# Changing a nanobody against a Chromadorea HMG box protein

The target was an HMG box domain-containing protein from Chromadorea.

Target sequence: MSKESKSKIVSKTITKRTTNKKKKDPNAPKKALSAYFLWLNDNRSSIKQPGMGVAEVAKAAGTIWRGMGAEDKAKWEKMAEDDKKRYATELENYKKSKGEEEDNGDDN

Starting nanobody, numbered sequentially along the chain: QVQLQESGGGLVQPGGSLRLSCAASGTTVSNNPWGWYRQAPGKERELVASILFKGNTFYAESVEGRFTISRDNVKNTLYLQMNSLKPEDTAMYYCRDIITESWGQGTQVTVSS

Folding the sequences together gives this model.
């Protein structure tokens, strides 16, 4: 067991929250979504009722999802698998464009 | 205290119909999302149908087109109309208030020739 990893300074302490955070590149591809989040995005407005906070909506959504059988989740699992493929392709293209894009500046 | 009492189960021939009821007290069926679940012997309890607060419904593919979830706000009762019943629908059926996660005692549905 390495003692050095325990003693290293962890730079993610957010006391001031003004450290040099990496600028989000608007050309970077959006990360793949899970089957649950794909389903939730399509169903959140139907699950939310007046007066529910974010935590209650999340609890209700999770309870419904966990009760769904494998057959009912299959559409969303396929969409998630397709989204993983979309992300992998876009990430590869982004890495190529990043090597060629440096003299064009950013997209402001 | 939340109490849920299912009823309406029984023995029925394939192709038959049953209507399950869930009488609720200590909670309301009108504003919460509600579900019907079932558990066959040796299987996990699974969601069969749900009704959300806007009245939209969600069904397991195995029952789509055959089962209808509904509620009566005056009687504070949740229903599951089950038509064209098949032997694979044989299970203990439970209603559930999804917000409080309360369960009823269950009602047995047996579909046998």
């Amino acid at each position: 067991m390495s003692k050095e990893s325990k003693s290293k300074i962890v730079s993610k302490t957010i006391t001031k929250r003004t450290t040099n955070k990496k600028k989000k590149d608007p050309n970077a591809p959006k990360k793949a979504l899970s089957a649950y989040f794909l389903w939730l995005n399509d169903n959140r407005s139907s699950i939310k009722q007046p007066g529910m906070g974010v935590a209650e909506v999340a609890k209700a959504a999770g309870t419904i999802w966990r009760g769904m059988g494998a057959e009912d989740k299959a559409k969303w699992e396929k969409m998630a698998e397709d989204d993983k493929k979309r992300y992998a392709t876009e990430l590869e293209n982004y890495k190529k464009s990043k090597g060629e894009e440096e003299d064009n500046g950013d997209d402001n | 205290q939340v109490q849920l009492q299912e009823s309406g189960g029984g023995l029925v021939q394939p192709g038959g119909s049953l209507r399950l009821s869930c009488a609720a007290s200590g909670t309301t069926v009108s504003n919460n999302p509600w579900g019907w679940y079932r558990q066959a012997p040796g299987k996990e309890r699974e969601l069969v149908a749900s009704i959300l607060f806007k009245g939209n419904t969600f069904y397991a593919e195995s029952v789509e087109g055959r089962f209808t979830i509904s509620r009566d706000n005056v009687k504070n009762t949740l229903y599951l109309q089950m038509n064209s019943l098949k032997p694979e629908d044989t299970a203990m059926y439970y209603c559930r208030d999804i917000i409080t996660e309360s369960w009823g005692q269950g009602t047995q549905v047996t579909v046998s020739s």

All structures and binding effects here were computed rather than measured, and they could be mistaken.

## 1. Phe53→Tyr and Phe58→Ile

For the binder's CDR2 changes Phe53→Tyr and Phe58→Ile, the prediction was much better binding than at the start. Phe53 had rested against target Gln49. Tyr53 lay along the target's Lys48–Gln49–Pro50 loop and made a main-chain hydrogen bond with target Ser46, which binder Asn56 now also met. Ile58 gave up the phenylalanine's contact with target Met68 and only grazed Trp39, Asn43 and Ile64. CDR2 appeared better seated, although neither change could be credited alone. The variant became the current lead.

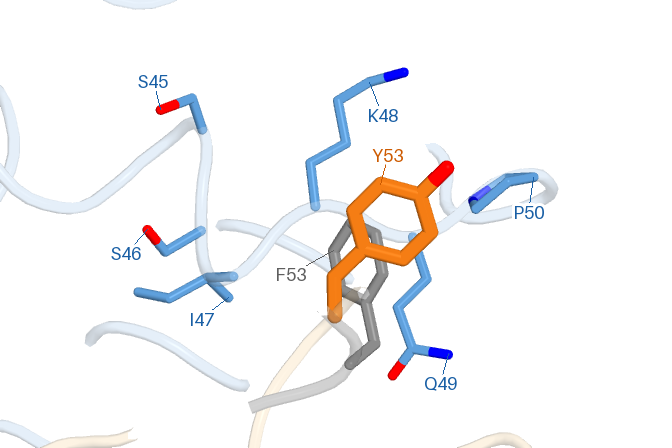
Phe53→Tyr beside target residues Ser45 to Pro50, with the old side chain gray, the new one orange and the target's residues blue. The close-ups each come from a single predicted structure, whose polar contacts are dashed; the text goes by what most predictions agree on, which may be fewer bonds.

## 2. Asn31→Ser, Pro33→Val and Leu52→Phe

Given Asn31→Ser, Pro33→Val and Leu52→Phe, the binder was expected to bind better, and all three were carried forward. In CDR1, Pro33 had only brushed target Ile47 and Gln49, whereas Val33 settled against Ile47 and Ile64, natural partners for a small hydrophobic side chain. Phe52 added target Asn43 and Ile64 to the leucine's Ser46 and Ile47, and binder Lys54 gained hydrogen bonds to the target backbone at Ser45 and Ser46. These gains apparently outweighed the hydrogen bonds lost from binder position 31 to target Gln49 and from binder Glu101 to target Thr63.

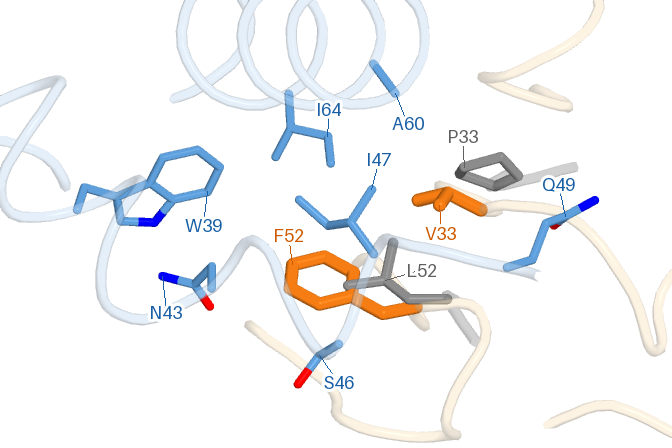
Leu52→Phe and Pro33→Val near target Asn43, Ser46, Ile47 and Ile64.

## 3. Ser31→Asp, Asn32→Tyr and Val33→Ile

The bottom line on Ser31→Asp, Asn32→Tyr and Val33→Ile was far poorer predicted binding. Asn32 had hydrogen-bonded to target Gln49 through backbone and side chain; Tyr32 hardly reached it, and Ile33 kept target Ile47 but lost Ile64. Next door, binder Tyr53 and Lys54 lost hydrogen bonds to the target backbone, suggesting that a bulkier CDR1 had unsettled CDR2. New bonds from Asp31 to target Gln49 and from Glu101 to target Thr63 did not compensate, and the current lead stood.

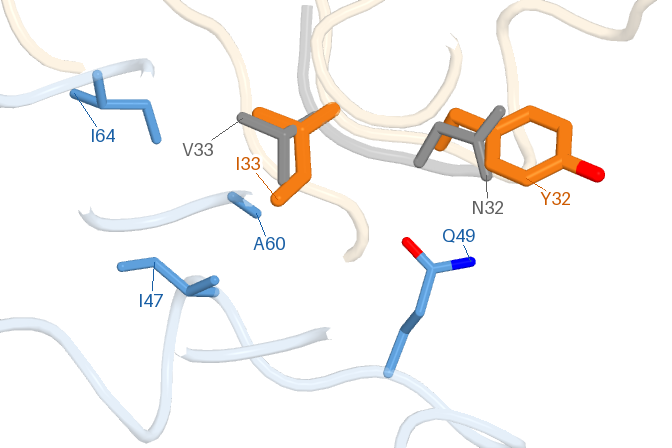
Val33→Ile and Asn32→Tyr with target Ile47, Gln49, Ala60 and Ile64.

## 4. Phe52→Leu

The reversion Phe52→Leu raised the predicted affinity and gave a new current lead. Leucine retained target Ser46 and Ile47 while giving up the ring's contacts with Asn43 and Ile64. The contacts alone did not explain the gain; perhaps leucine fitted more comfortably against the helix. The result implied that the benefit in trial 2 had come from Ser31, Val33 or both.

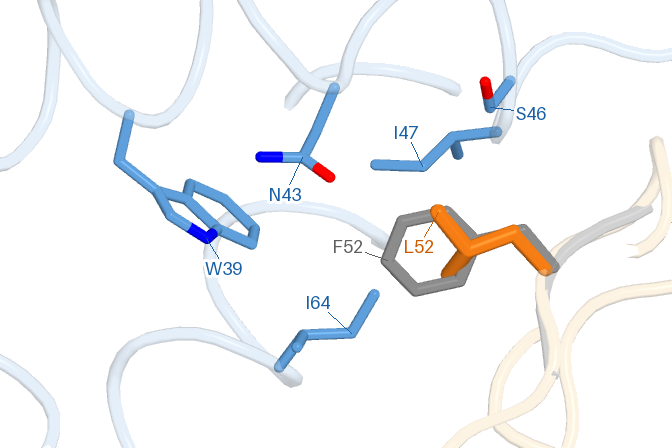
Phe52→Leu among target Trp39, Asn43, Ser46, Ile47 and Ile64.

## 5. Ile58→Ser and Ile99→Met

For Ile58→Ser and Ile99→Met, the computed call was greatly weakened binding, and neither was kept. Both isoleucines had been marginal contacts, Ile58 near target Trp39, Asn43 and Ile64, and Ile99, in CDR3, near target Met52 and Ala60. The variant could not be placed reliably on the target, and such light contacts offered little explanation for so large a drop.

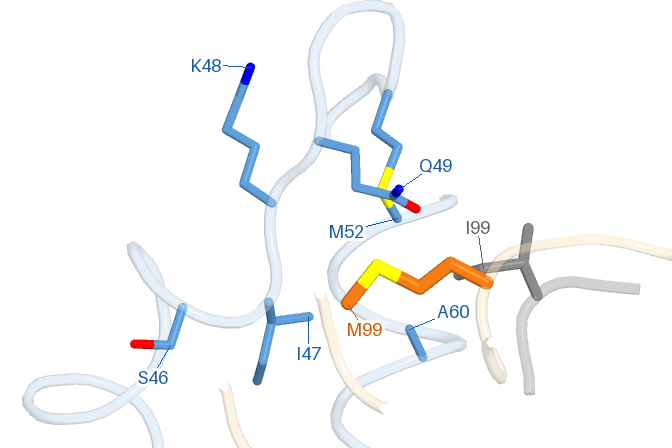
Ile99→Met with target Ile47, Gln49, Met52 and Ala60.

## 6. Leu52→Phe, Lys54→Ser and Ile98→Trp

With Leu52→Phe, Lys54→Ser and Ile98→Trp, the binder was expected to bind far worse, so the current lead remained. No trustworthy complex emerged. Ile98 had sat against Ala60, Thr63 and Ile64 on a target helix, where tryptophan may have been too large. Serine also lacked the reach that Lys54 had used to bond with target Ser45, and Phe52 had already fared worse than leucine.

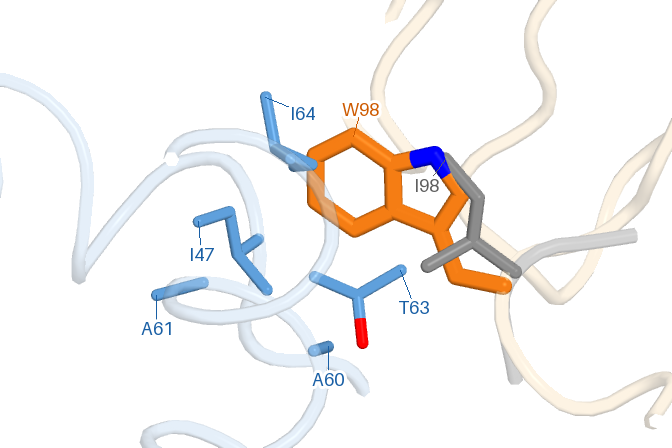
Ile98→Trp, laid onto the earlier design's pose, near target Ala60, Thr63 and Ile64.

## 7. Ser50→Gly, Ile58→Leu and Arg96→Thr

The verdict on Ser50→Gly, Ile58→Leu and Arg96→Thr was much poorer modelled binding, and the set was dropped. Ser50 and Arg96 had skimmed target Ile64 and Thr63 respectively; their replacements made no lasting contact, while Leu58 behaved like isoleucine. Binder Tyr37 even gained a hydrogen bond to the backbone of target Thr63, and Ile99 closed onto target Met52. The cost may have lain in the binder's own loop support, since the contacts hardly accounted for it.

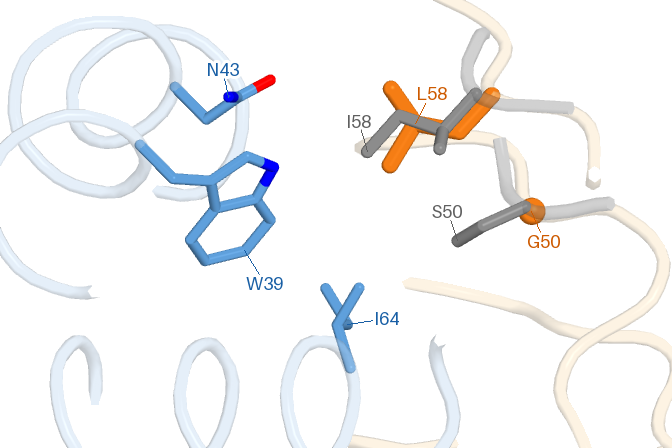
Ile58→Leu and Ser50→Gly with target Trp39, Asn43 and Ile64.

## 8. Ser50→Arg

Taken alone, Ser50→Arg sharply lowered the predicted affinity relative to the current lead. Serine had lain just within reach of target Ile64, and with arginine the binding mode became uncertain. A long, charged side chain was probably hard to accommodate beside that hydrophobic residue. Serine stayed.

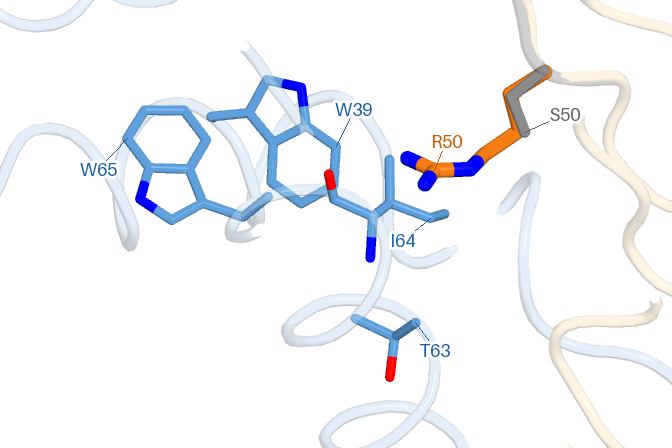
Ser50→Arg, laid onto the earlier design's pose, with target Trp39, Thr63, Ile64 and Trp65.

## 9. Ser31→Asn, Ile58→Gly and Ile98→Leu

For Ser31→Asn, Ile58→Gly and Ile98→Leu, the prediction was far weaker binding, and none was retained. There was no dependable model of the new contacts. Asn31 merely restored the starting residue near target Gln49. Glycine may have loosened the end of CDR2, or leucine's different branching may have spoiled the fit against target Ala60, Thr63 and Ile64.

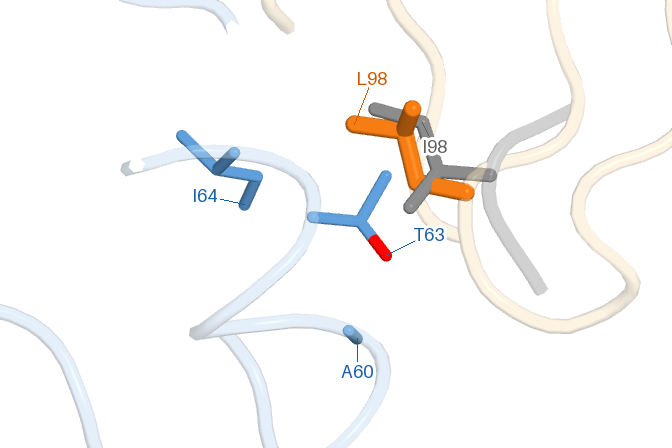
Ile98→Leu beside target Ala60, Thr63 and Ile64.

## 10. Leu52→Ile, Tyr53→Asn and Glu101→Asp

Given Leu52→Ile, Tyr53→Asn and Glu101→Asp, the binder was predicted to bind much worse, leaving the current lead in place. Its position on the target was unresolved, but each change had a plausible cost. Isoleucine altered the shape facing target Ser46 and Ile47, asparagine removed the ring along the target loop, and aspartate shortened the side chain that had formed a salt bridge with target Lys59.

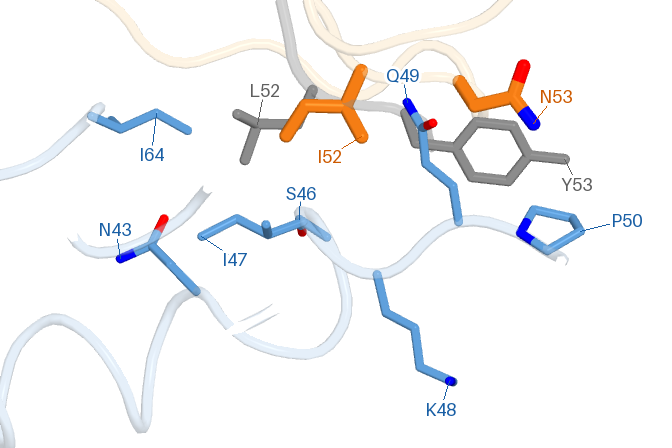
Tyr53→Asn and Leu52→Ile near target Ser46 to Pro50.

## 11. Asn56→Gln and Glu101→Ala

The upshot of Asn56→Gln and Glu101→Ala was far poorer computed binding, and both were discarded. Asn56 had hydrogen-bonded to target Ser46, a geometry that an extra methylene could upset, and alanine could not replace Glu101 as a partner for target Lys59. The variant gave no convincing complex, and the two effects could not be separated.

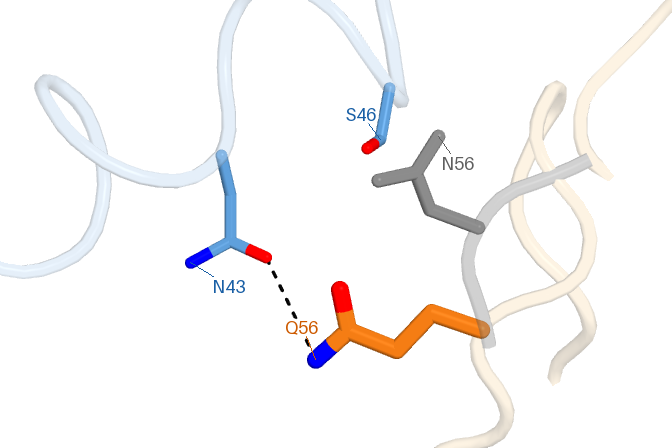
Asn56→Gln with target Asn43 and Ser46.

## 12. Asn32→Trp, Val33→Gln and Tyr53→His

Together, Asn32→Trp, Val33→Gln and Tyr53→His greatly lowered the expected affinity and were not adopted. No reliable arrangement was found. Tryptophan removed the amide that had bonded to target Gln49, glutamine put a polar group where valine had met target Ile47 and Ile64, and histidine offered the target loop a smaller, more polar ring. Any of these could have contributed.

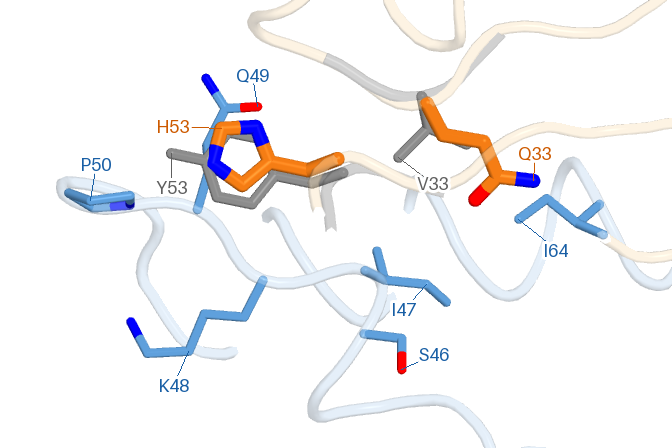
Tyr53→His and Val33→Gln, laid onto the earlier design's pose, with target Ser46 to Pro50 and Ile64.

## 13. Ser50→Tyr and Ile98→Phe

For Ser50→Tyr and Ile98→Phe, the modelled call was much weaker binding, and the current lead held. Tyr50 made fuller contact with target Ile64 than serine had, and Phe98 kept the isoleucine's partners. Binder Leu47 and Glu101 also gained packing against target Ile64 and Lys59 respectively. However, Asn56 lost its hold on target Ser46, and Lys54 no longer lay against target Ser45. Added bulk against one target helix may have levered CDR2 away from the other.

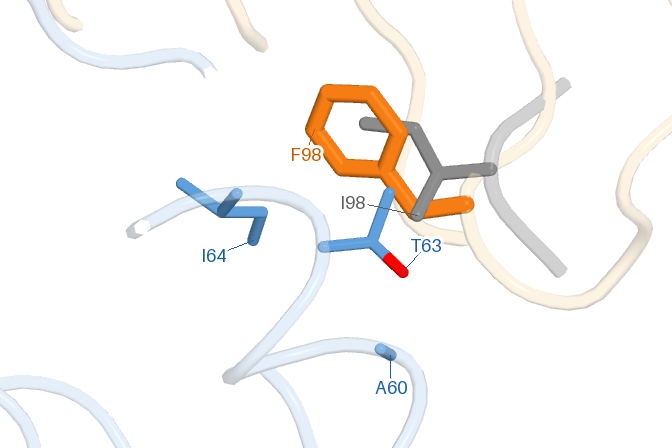
Ile98→Phe against target Ala60, Thr63 and Ile64.

## 14. Ser31→Lys and Tyr53→Phe

With Ser31→Lys and Tyr53→Phe, the binder was expected to bind about as well as the current lead, which was retained. Lys31, like serine, only brushed target Gln49. Phe53 preserved the main-chain bond with target Ser46 and the contacts from Lys48 to Pro50. The tyrosine hydroxyl therefore seemed dispensable here, a reason for caution in crediting it with the gain in trial 1.

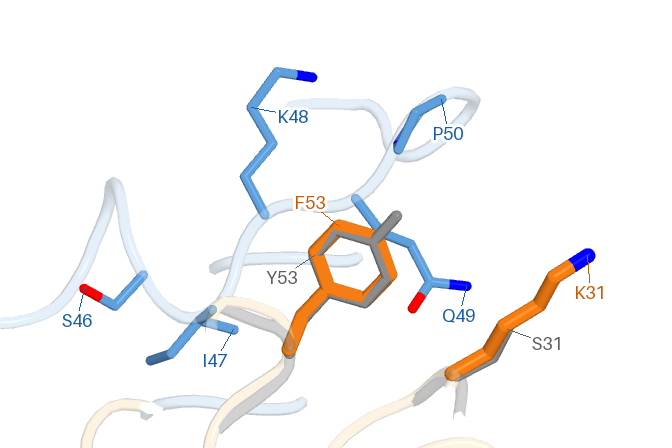
Tyr53→Phe and Ser31→Lys beside target Ser46 to Pro50.

## 15. Lys54→Gln, Ile98→Thr and Ile99→Val

The bottom line on Lys54→Gln, Ile98→Thr and Ile99→Val was much poorer predicted binding, so none went forward. Gln54 held target Ser46 but lost Ser45. Thr98 kept target Ala60 but lost Thr63 and Ile64, Val99 made no persistent contact, and binder Asn32 lost a hydrogen bond to target Gln49. The interface had thinned across all three CDRs, which probably explained the decline.

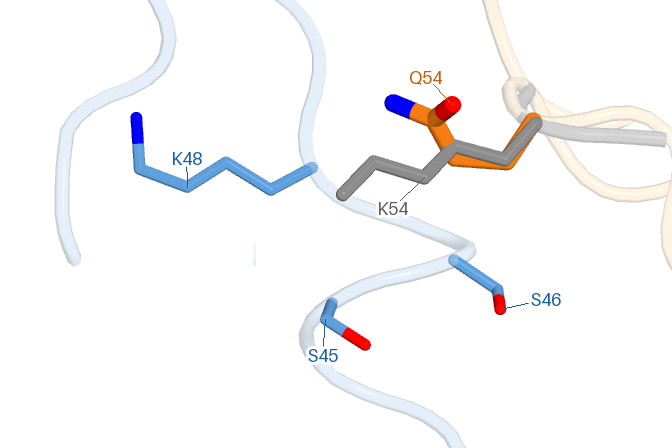
Lys54→Gln with target Ser45, Ser46 and Lys48.

## 16. Asn32→Met, Val33→Ala and Tyr53→Trp

Relative to the current lead, Asn32→Met, Val33→Ala and Tyr53→Trp steeply lowered the computed affinity and were set aside. Met32 lost the hydrogen bonds to target Gln49, and Ala33 no longer reached target Ile47 or Ile64. Trp53 still covered target Gln49 and Pro50, but both it and Lys54 lost their bonds to the target backbone. A regained bond from Glu101 to target Thr63 was apparently too little to offset this.

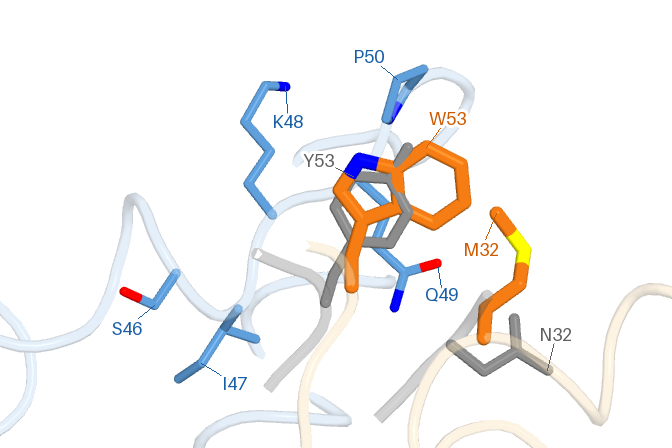
Tyr53→Trp and Asn32→Met near target Ser46 to Pro50.

## 17. Leu52→Arg

For Leu52→Arg, the prediction was greatly weakened binding, and leucine was kept. It had nestled against target Ser46 and Ile47, whereas the arginine variant could not be positioned with any certainty. The likely difficulty was burying a large, charged group against the target's isoleucine.

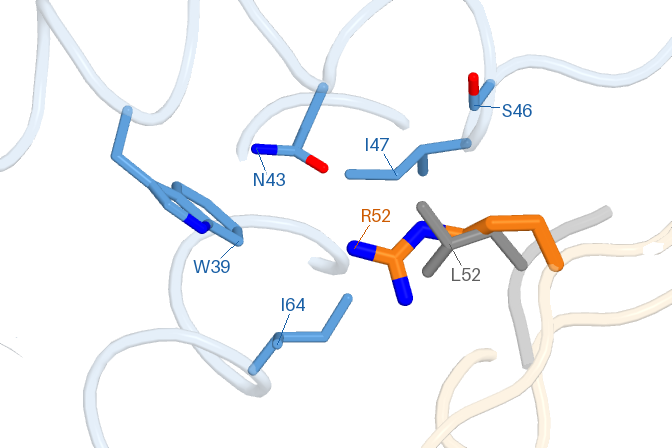
Leu52→Arg, laid onto the earlier design's pose, among target Asn43, Ser46, Ile47 and Ile64.

## 18. Tyr53→Glu

Given Tyr53→Glu, the binder was expected to bind far worse, and the change was rejected. Tyrosine had spread across target Lys48, Gln49 and Pro50; glutamate yielded no credible complex, despite the nearby lysine. This loop seemed to favor a flat, largely nonpolar surface over a complementary charge.

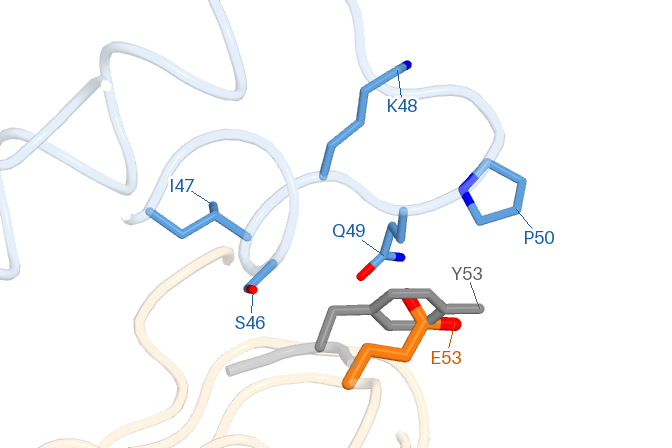
Tyr53→Glu beside target Ser46 to Pro50.

## The resulting design and what the target wants

The best design was the one from trial 4, predicted to bind far better than the start. It carried Asn31→Ser, Pro33→Val, Phe53→Tyr and Phe58→Ile, and its interface was modelled with confidence.

Final sequence: QVQLQESGGGLVQPGGSLRLSCAASGTTVSSNVWGWYRQAPGKERELVASILYKGNTIYAESVEGRFTISRDNVKNTLYLQMNSLKPEDTAMYYCRDIITESWGQGTQVTVSS

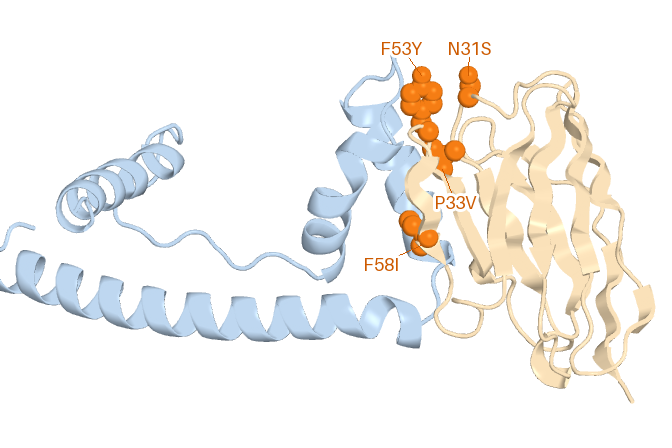
The whole final complex, with the target pale blue, the binder pale orange and side chains that differ from the start as orange spheres.

The predictions favored a CDR2 seated where the target's helix ran into its loop, with binder positions 53 and 54 bonding main chain to main chain with target Ser46. Tyrosine or phenylalanine suited position 53, and leucine outperformed phenylalanine and arginine at 52.

The remaining preferences came mostly from combined changes and were less certain. Medium-sized aliphatic residues, Val33 and Ile98, covered the target patch formed by Ile47, Ala60, Thr63 and Ile64. Polar pairs surrounded them: Asn32 with target Gln49, Lys54 with target Ser45, Asn56 with target Ser46, and Glu101 with target Lys59. The binder's framework added Leu47 against target Gly67 and Met68, and Glu61, whose backbone bonded to target Asp72 despite like charges nearby; neither position was varied.

The predictions argued against arginine at binder positions 50 or 52 and glutamate at 53, and more tentatively against large aromatics at 32, 50 or 98. They also favored keeping the lightly engaged Ser50 and Ile58, since every variant that replaced either fared far worse.